The starting design is an antibody Fv, a VH domain paired with a VL domain, set against a MoaD/ThiS family protein from Planctomycetota. Every structure and outcome here is a computed prediction, and none comes from a laboratory measurement.

The target sequence is: MKMQDHVKTVLKNDSQPDLGCGTLVVNLFAGLAEVAGTRQIQLDWKSGTAEVLRIQLGQICPSIVKLLSLSAIAIEHEVVDDTMLVCEGAEVNVFPPVSGG

The starting design is: VH: QVQLVQSGAEVKKPGASVKVSCKASGYTFTIYLIHWVRQAPGQGLEWMGWINPNSGNTNFAQIFQGRVTLTRDTSISTAYMDLNRLKSDDTAVYYCARLDFPFDGGTYSIINVWGAGTTVTVSS VL: DIQMTQSPSSLSASVGDRVTITCQASQDIDTYLNWYQQQPGKAPKLLIYDASSLQTGVPSRFSGSGSGTDFTFTISSLQPEDIGTYYCQQLYGPMTFGGGTKLEIK

Predicted complex (target, then binder):
């Protein structure tokens, strides 16, 4: 289901859209959360690849772009490559690389 | 090739509204933000906001909140900027832009594409 | 918002001169900084991204350096076609631009 022709003013400072689209809650860990200033980003999302998700996250939260490019995306507790489809409502976790390893 | 084609020049009176369009081609419209930037005559560049064409979500510079509305029509790959309650100091060139961010270790060329601009003149 | 202080606001130089423009951010922005050239009547053109990386097709006489709060843009040997206004732009937070530097050729 996509946003209808009833395009509305979207709330800029809340991550809880009420637009009839699916949502994705993206959990950020460790240095990602620190650089982003939040542990979660909410995204209106129907479907797309993990590559598209990575692009969207970087555009919405530019400060994490460099660390995000090195970070693993896990869907439903499994690390995926960027070609994997991410469906609305999936549990998404993003883990930066471990330093000192 | 990535292109952003904007609507033509507008002349408006104070108190009116203007709607500027920005048609994208050469890429998947819904993936990348569209930014709006204006430039008053002889002045610098001023960021107004962005729209995420995937969701319709927006983010605005504080000075434009309440006066600007950003929308899009994904069926025709077009973004729109509406500015209401126009004042003479809203006279400017209005640009839309797609501004990529490189990933660290990136394998992609930066795509930084601007529309040609839409002149909006607000005069009595 | 992150304020970008760009200097000088204008300068005049001769062909072959080395030109230096600076930007200072009101907070640490890492390397999230671009430099643009805008020629009269045209949209801005990206020259440098990520503080120091040269955009494809941009001549090597253009360079950038810096991180954190202090950034420098340099033209090593000014050419006639380099006339225009130059802007820095931070991308760490909601986008903001420096005030611009108008470059004129003597």
């Amino acid at each position: 289901m996509k946003m209808q022709d009833h395009v509305k003013t979207v709330l800029k400072n809340d991550s809880q859209p009420d637009l009839g689209c699916g949502t994705l809650v993206v959990n950020l860990f460790a240095g990602l959360a620190e650089v982003a200033g939040t542990r979660q980003i909410q995204l209106d999302w129907k479907s797309g690849t993990a590559e598209v998700l990575r692009i969207q996250l970087g555009q919405i939260c530019p400060s994490i772009v460099k660390l995000l490019s090195l970070s693993a995306i896990a869907i439903e507790h499994e690390v995926v490559d960027d070609t994997m489809l991410v469906c609305e409502g999936a549990e998404v976790n993003v883990f930066p690389p471990v330093s000192g390893g | 090739q990535v292109q952003l084609v904007q609507s033509g020049a507008e002349v408006k009176k104070p108190g009116a509204s203007v709607k500027v369009s920005c048609k994208a081609s050469g890429y998947t419209f819904t993936i990348y933000l569209i930014h709006w930037v204006r430039q008053a005559p002889g002045q610098g560049l001023e960021w107004m906001g962005w729209i995420n064409p995937n969701s319709g979500n927006t983010n605005f510079a504080q000075i434009f909140q309440g006066r600007v509305t950003l929308t899009r029509d994904t069926s025709i790959s077009t973004a729109y900027m509406d500015l209401n309650r126009l004042k003479s100091d809203d006279t400017a060139v209005y640009y839309c832009a797609r501004l990529d961010f490189p990933f660290d270790g990136g394998t992609y060329s930066i795509i930084n594409v601007w529309g040609a601009g839409t002149t909006v003149t607000v005069s009595s | 918002d992150i304020q970008m202080t760009q200097s000088p606001s204008s300068l005049s130089a001769s062909v072959g001169d080395r030109v230096t423009i600076t930007c200072q951010a009101s907070q640490d922005i890492d390397t999230y900084l671009n430099w643009y050239q805008q020629q009269p009547g045209k949209a801005p053109k990206l020259l440098i991204y990520d503080a120091s990386s040269l955009q494809t097709g941009v001549p090597s006489r253009f360079s950038g350096s810096g991180s954190g709060t202090d950034f420098t843009f340099t033209i090593s040997s000014l050419q006639p076609e380099d006339i225009g206004t130059y802007y820095c732009q931070q991308l760490y937070g909601p986008m903001t631009f420096g005030g611009g530097t108008k470059l004129e050729i003597k």

Numbering runs sequentially along each chain and follows no antibody scheme. Binder residues are marked VH or VL, and the rest belong to the target.

The Fv sits mainly on a helical stretch of the target. In CDR-H1, VH I31 rests against target V52 and I55, VH Y32 against I55 and Q59, and VH L33 against Q59. The backbones of VH I31 and VH L33 hydrogen-bond to Q56 and Q59, respectively. In CDR-H2, VH N52 bonds to Q56 and VH S55 touches D44 on a strand. From CDR-H3, VH F101 covers Q59, P62 and V65, and VH F103 covers V65 and S69.

Target K66 forms a salt bridge with VL D50 and a hydrogen bond with VL T31. VL Y32 lies against S63 and K66 and bonds to their backbone, and VL Y92 also meets S63. Each step makes one replacement in the working design, meaning the best design so far, and is judged against it.

Is VL D50H, in CDR-L2, likely to gain or lose affinity for the target? It is predicted to lose a great deal. The aspartate pairs its negative charge with target K66, and with histidine there the complex has no reliable modelled arrangement. Histidine is mostly uncharged at neutral pH, which suggests that the salt bridge is an important anchor. VL D50 stays.

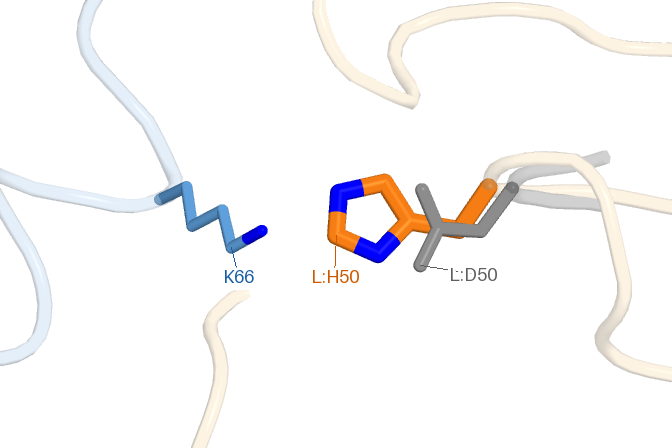
VL D50H beside target K66, with the old side chain in gray, the new one in orange and target residues in blue. Throughout, dashed lines are the polar contacts of just the one model drawn; only those that persist from model to model count as bonds in the text.

Would taking up VL Q55E, also in CDR-L2, improve the working design? No, it is predicted to be a lateral change. Neither glutamine nor glutamate keeps a steady contact with the target, so the added charge has no evident partner. Elsewhere VH F101 loses touch with target P62, at no apparent cost. The replacement is left out.

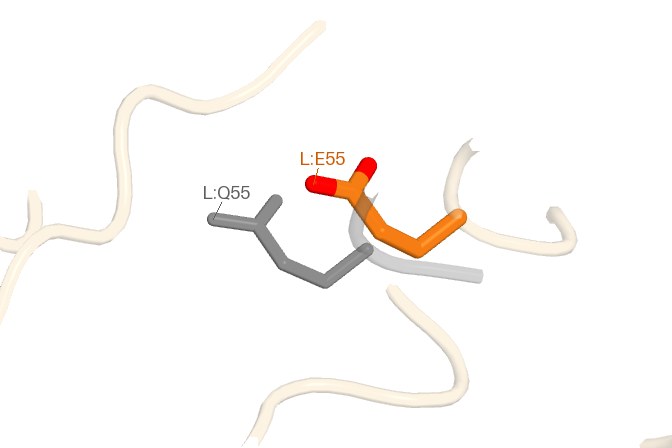
VL Q55E, with no target residue near enough to be drawn.

Does VH N52R, in CDR-H2, come out better, worse or tied? The prediction is worse. Arginine hydrogen-bonds to target Q56 as asparagine does, but the Fv moves, and target Q59 loses both its contact with VH Y32 and its bond to the VH L33 backbone. The longer side chain probably keeps its own bond at the expense of the neighboring loop's fit.

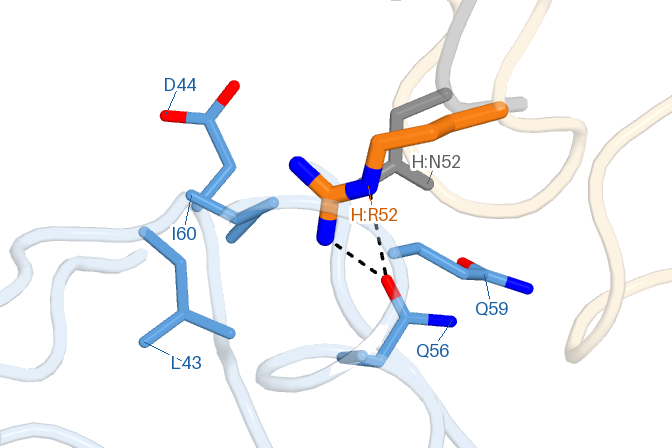
VH N52R with target L43, D44, Q56, Q59 and I60.

What is VH Y32R, in CDR-H1, likely to do to affinity? A large loss is predicted. The tyrosine ring lies against target I55 and Q59, whereas the arginine variant cannot be placed on the target with confidence. A flexible, charged side chain is plausibly a poor substitute for a broad ring next to a nonpolar isoleucine.

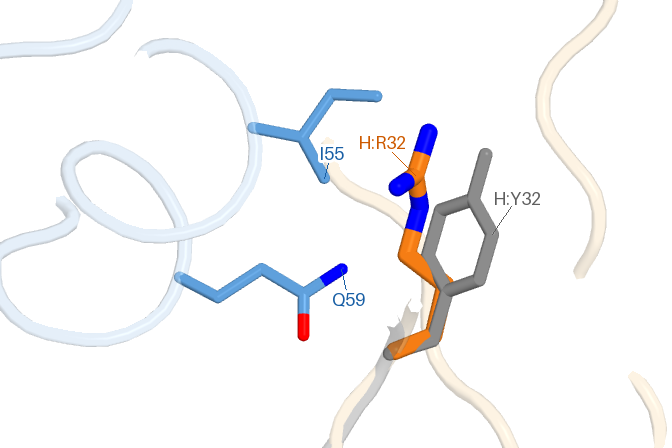
VH Y32R, laid onto the earlier design's pose, with target I55 and Q59.

Would VH F101W, in CDR-H3, be an improvement? No, predicted binding is about level. Phenylalanine touches target Q59, P62 and V65, while tryptophan keeps only V65 as the Fv resettles. The larger ring seems to be tolerated without adding anything, and the working design keeps phenylalanine.

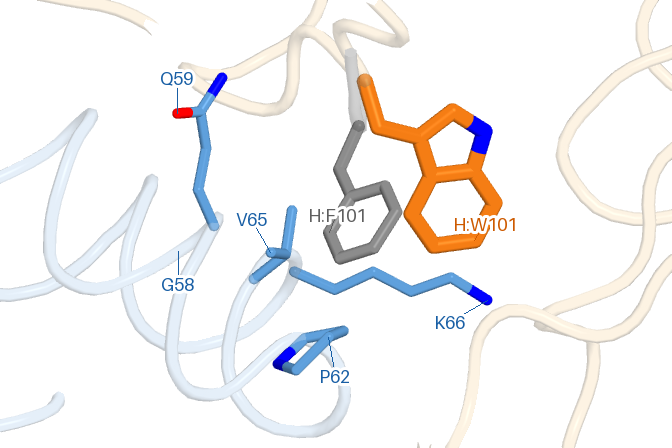
VH F101W with target G58, Q59, P62, V65 and K66.

Is VH I31H, in CDR-H1, better, worse or a tie? It is computed to be far worse. Isoleucine nestles against target V52 and I55 while its backbone bonds to Q56. With histidine, no dependable binding arrangement emerges. The likely reason is that this nonpolar patch suits an aliphatic side chain much better than a polar ring.

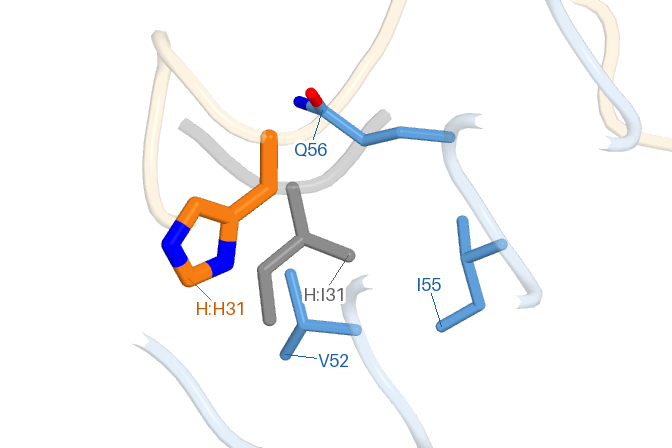
VH I31H with target V52, I55 and Q56.

Should VH S55T, in CDR-H2, gain or lose affinity? It is expected to lose. Serine and threonine both touch target D44, but the Fv sits differently with threonine. The extra methyl group, branching close to the backbone, may be awkward here, though the contacts alone do not explain the loss.

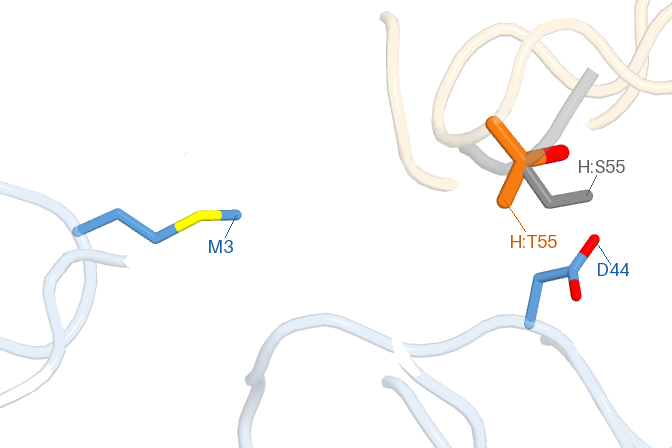
VH S55T with target M3 and D44.

Would VH Y32H, in CDR-H1, move the working design forward? No, it is a predicted setback. Histidine keeps the contact with target I55 but gives up the one with Q59. It does less harm than arginine, perhaps because it is still a flat ring, yet it offers less nonpolar surface than tyrosine.

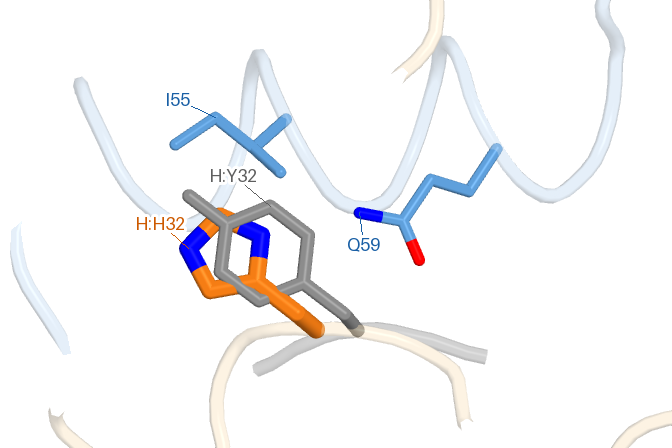
VH Y32H with target I55 and Q59.

How does VH L33F, in CDR-H1, rate: better, worse or tied? The prediction is far better. Phenylalanine retains both the backbone hydrogen bond and the close contact with target Q59, and it also reaches I60. As the Fv adjusts, VL Y32 picks up target P62, while VH Y32 leaves Q59 and VH S55 eases away from D44. The larger ring probably fills nonpolar space that leucine leaves open. VH L33F enters the working design.

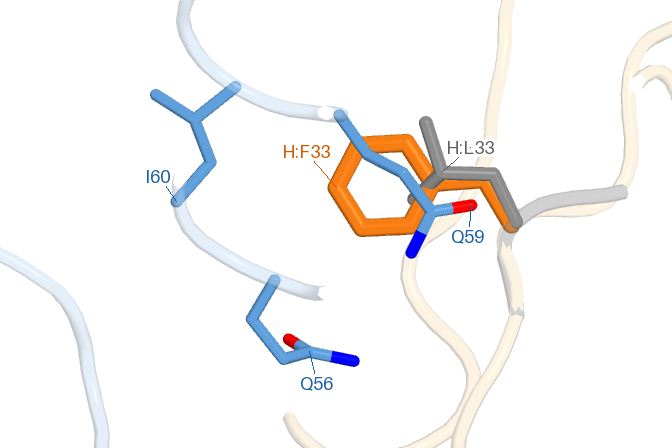
VH L33F with target Q56, Q59 and I60.

Is affinity likely to rise or fall with VH I31T, in CDR-H1? It is predicted to fall. Threonine still meets target V52 and I55 and keeps the backbone bond to Q56, but it loses the one that isoleucine now makes to Q59. New contacts do not compensate: VH T30 bonds to Q56 through its backbone, VH F33 touches Q56, and VH S55 returns to D44. Together with the histidine result, this suggests that the patch favors a fully nonpolar side chain.

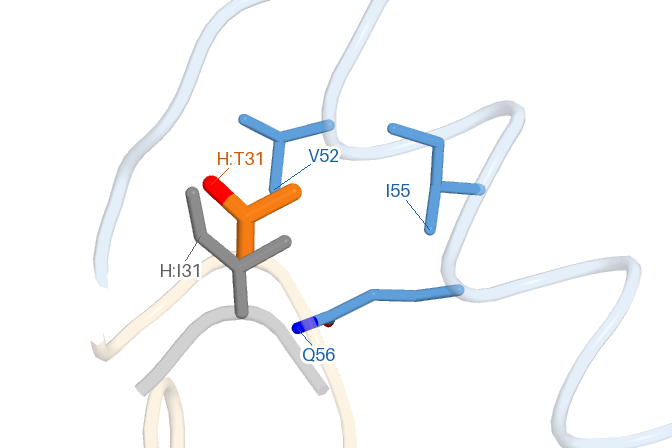
VH I31T with target V52, I55 and Q56.

Would swapping in VL Y32F, in CDR-L1, help? No, binding is predicted to weaken. In the working design, tyrosine lies against target P62, S63, V65 and K66 and hydrogen-bonds to the backbone of S63, V65 and K66. Phenylalanine makes none of those bonds and touches only S63 and K66, while the Fv shifts and VH S55 meets D44. Since the two side chains differ only by a hydroxyl, that group very likely secures the ring to the target's backbone.

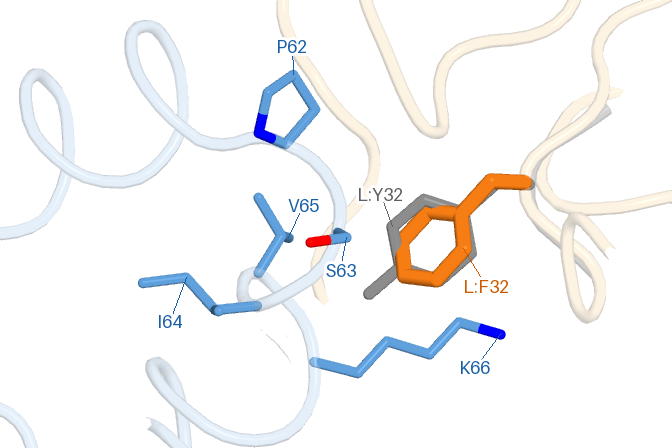
VL Y32F with target P62, S63, I64, V65 and K66.

Better, worse or tied: where does VL T31Q, in CDR-L1, land? It is modelled as worse. Glutamine preserves the hydrogen bond to target K66, although the Fv moves and VH S55 comes against D44. The contacts give no clear cause. A longer, more flexible side chain may simply pay more to hold the same bond.

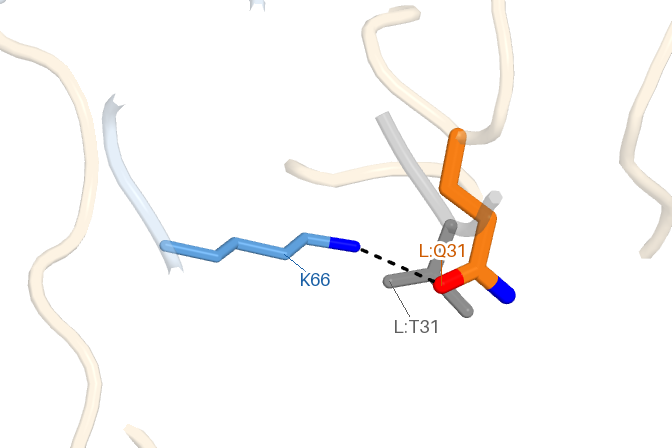
VL T31Q with target K66.

Is VL T31W, at the same position, likely to gain or lose affinity? It is predicted to lose heavily. Tryptophan gives up threonine's bond to target K66 and finds no steady contact of its own, and neighboring VL Y32 loses its bond to the K66 backbone. Added contacts from VH S55 to D44 and from VH F103 to I55 do not offset this. Both results here suggest that a small polar residue fits best beside the lysine.

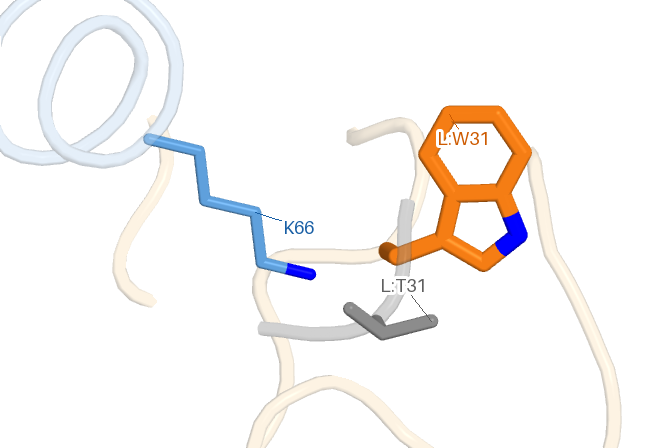
VL T31W with target K66.

Would VH S55N, in CDR-H2, improve the working design? Yes, an improvement is predicted. Serine by now only grazes target D44, whereas asparagine sits against it and hydrogen-bonds to its backbone. The amide reaches farther than the hydroxyl of either serine or threonine, which may be why it succeeds. VH S55N is carried forward alongside VH L33F.

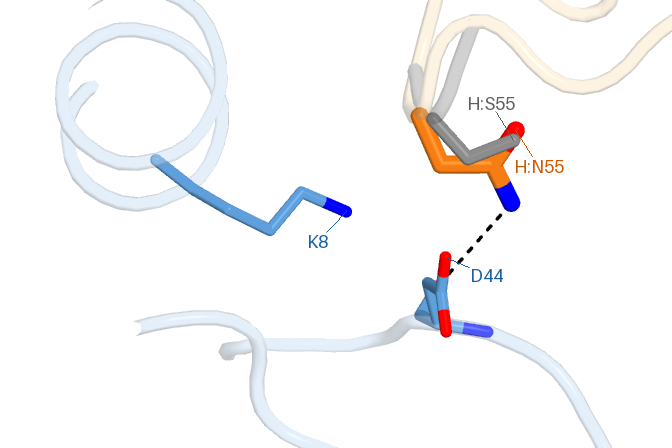
VH S55N with target K8 and D44, the old binder laid onto the new pose.

Does VH F101L, in CDR-H3, rank as better, worse or a tie? It is a predicted tie. Phenylalanine here touches target G58, P62 and V65, and leucine keeps P62 and V65. With tryptophan also level, the position seems to accept hydrophobic side chains of varied size, aromatic or not. Phenylalanine remains.

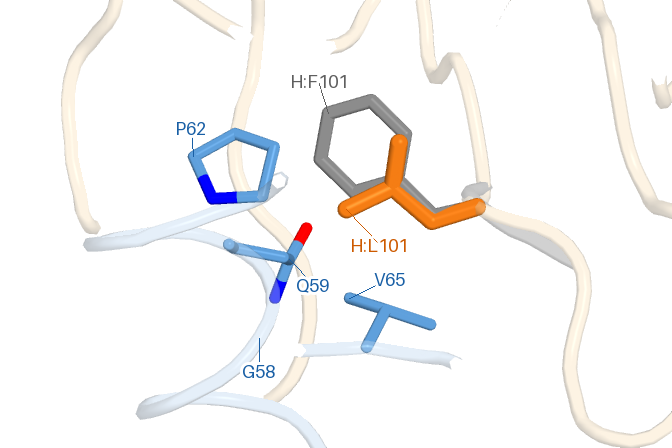
VH F101L with target G58, Q59, P62 and V65.

Does VH T28P, in CDR-H1, stand to gain or lose affinity? Probably neither, as predicted affinity holds. Neither threonine nor proline has a steady hold on the target. The Fv shifts and VH N57 meets target V10, without evident benefit. The loop appears to tolerate proline's rigidity, but the replacement is not adopted.

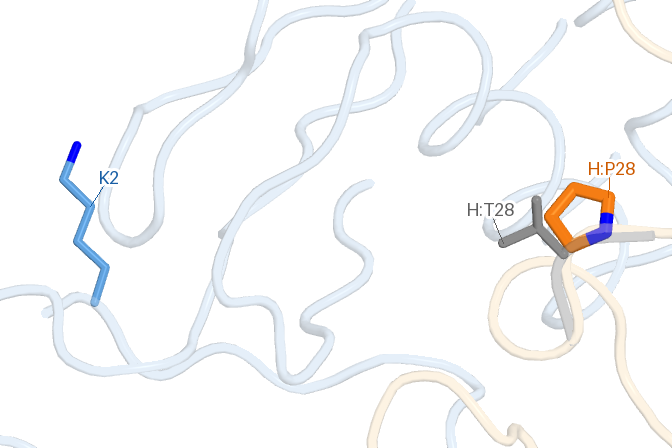
VH T28P with target K2.

Would VH Y32R be an improvement now that the working design carries VH F33 and VH N55? No, it is predicted to be a large setback. Arginine touches target I55, as tyrosine does, but neighboring VH I31 loses its contact with I55. Target K66 gains a contact with VH F103 and a salt bridge with VL D30, and these do not rescue the variant. Arginine fares badly in both settings, which supports the idea that a charge disturbs this nonpolar patch.

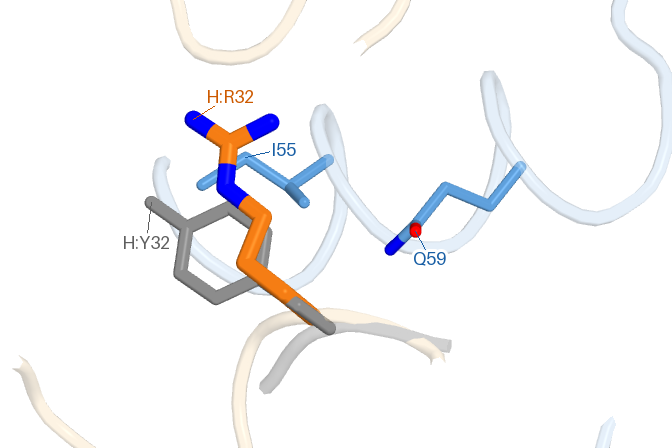
VH Y32R with target I55 and Q59.

Is VH N54G, in CDR-H2, better, worse or tied? The prediction is better. Asparagine only brushes target D44 and Q56, and glycine is just as lightly in touch with L19 and G20. The new contacts appear elsewhere as the Fv resettles: VH T28 meets target Q16 and VH I31 meets P17, both in a loop. Removing the side chain may free space or let CDR-H2 bend more easily. VH N54G joins the working design.

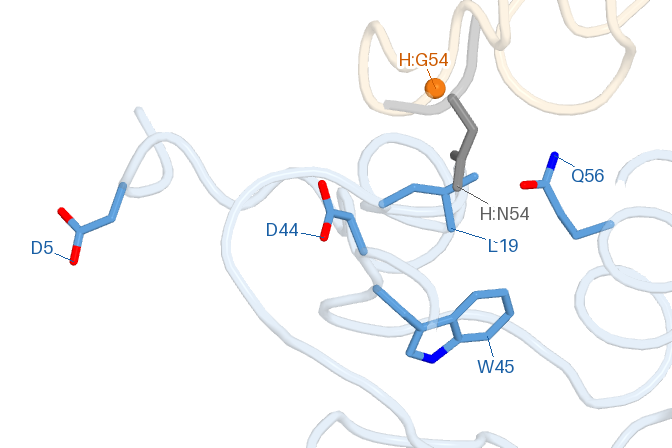
VH N54G with target D5, L19, D44, W45 and Q56.

The best design overall thus carries VH L33F, VH N54G and VH S55N, with VL unchanged. It is predicted to bind far better than the starting design, and its interface is modelled with confidence.

Its sequence is: VH: QVQLVQSGAEVKKPGASVKVSCKASGYTFTIYFIHWVRQAPGQGLEWMGWINPGNGNTNFAQIFQGRVTLTRDTSISTAYMDLNRLKSDDTAVYYCARLDFPFDGGTYSIINVWGAGTTVTVSS VL: DIQMTQSPSSLSASVGDRVTITCQASQDIDTYLNWYQQQPGKAPKLLIYDASSLQTGVPSRFSGSGSGTDFTFTISSLQPEDIGTYYCQQLYGPMTFGGGTKLEIK

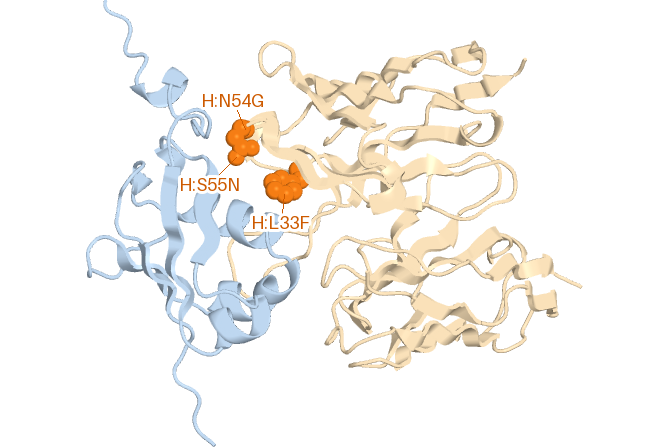
The whole final complex, with the target in pale blue, the binder in pale orange and the side chains that differ from the start as orange spheres.

On this target, the predictions favor nonpolar cover for the helical surface at V52, I55 and I60. That means isoleucine at VH 31, tyrosine at VH 32 and phenylalanine at VH 33, with the CDR-H1 backbone bonding to target Q56 and Q59. VH 101 and VH 103 cover target V65 with hydrophobic side chains, and VH 101 is forgiving about size.

Around target K66, they favor a negative charge at VL 50, a small hydrogen-bonding residue at VL 31 and a tyrosine at VL 32 whose hydroxyl can reach the target's backbone. In CDR-H2 they favor asparagine at VH 52 for target Q56, asparagine at VH 55 for the backbone of D44, and glycine at VH 54.

They disfavor polar or charged substitutes at VH 31 and VH 32, arginine at VH 52, threonine at VH 55, long or bulky side chains at VL 31, and any loss of the VL 50 charge or the VL 32 hydroxyl. Keeping a contact is not enough, since several replacements hold on to their target partner and still lower predicted binding.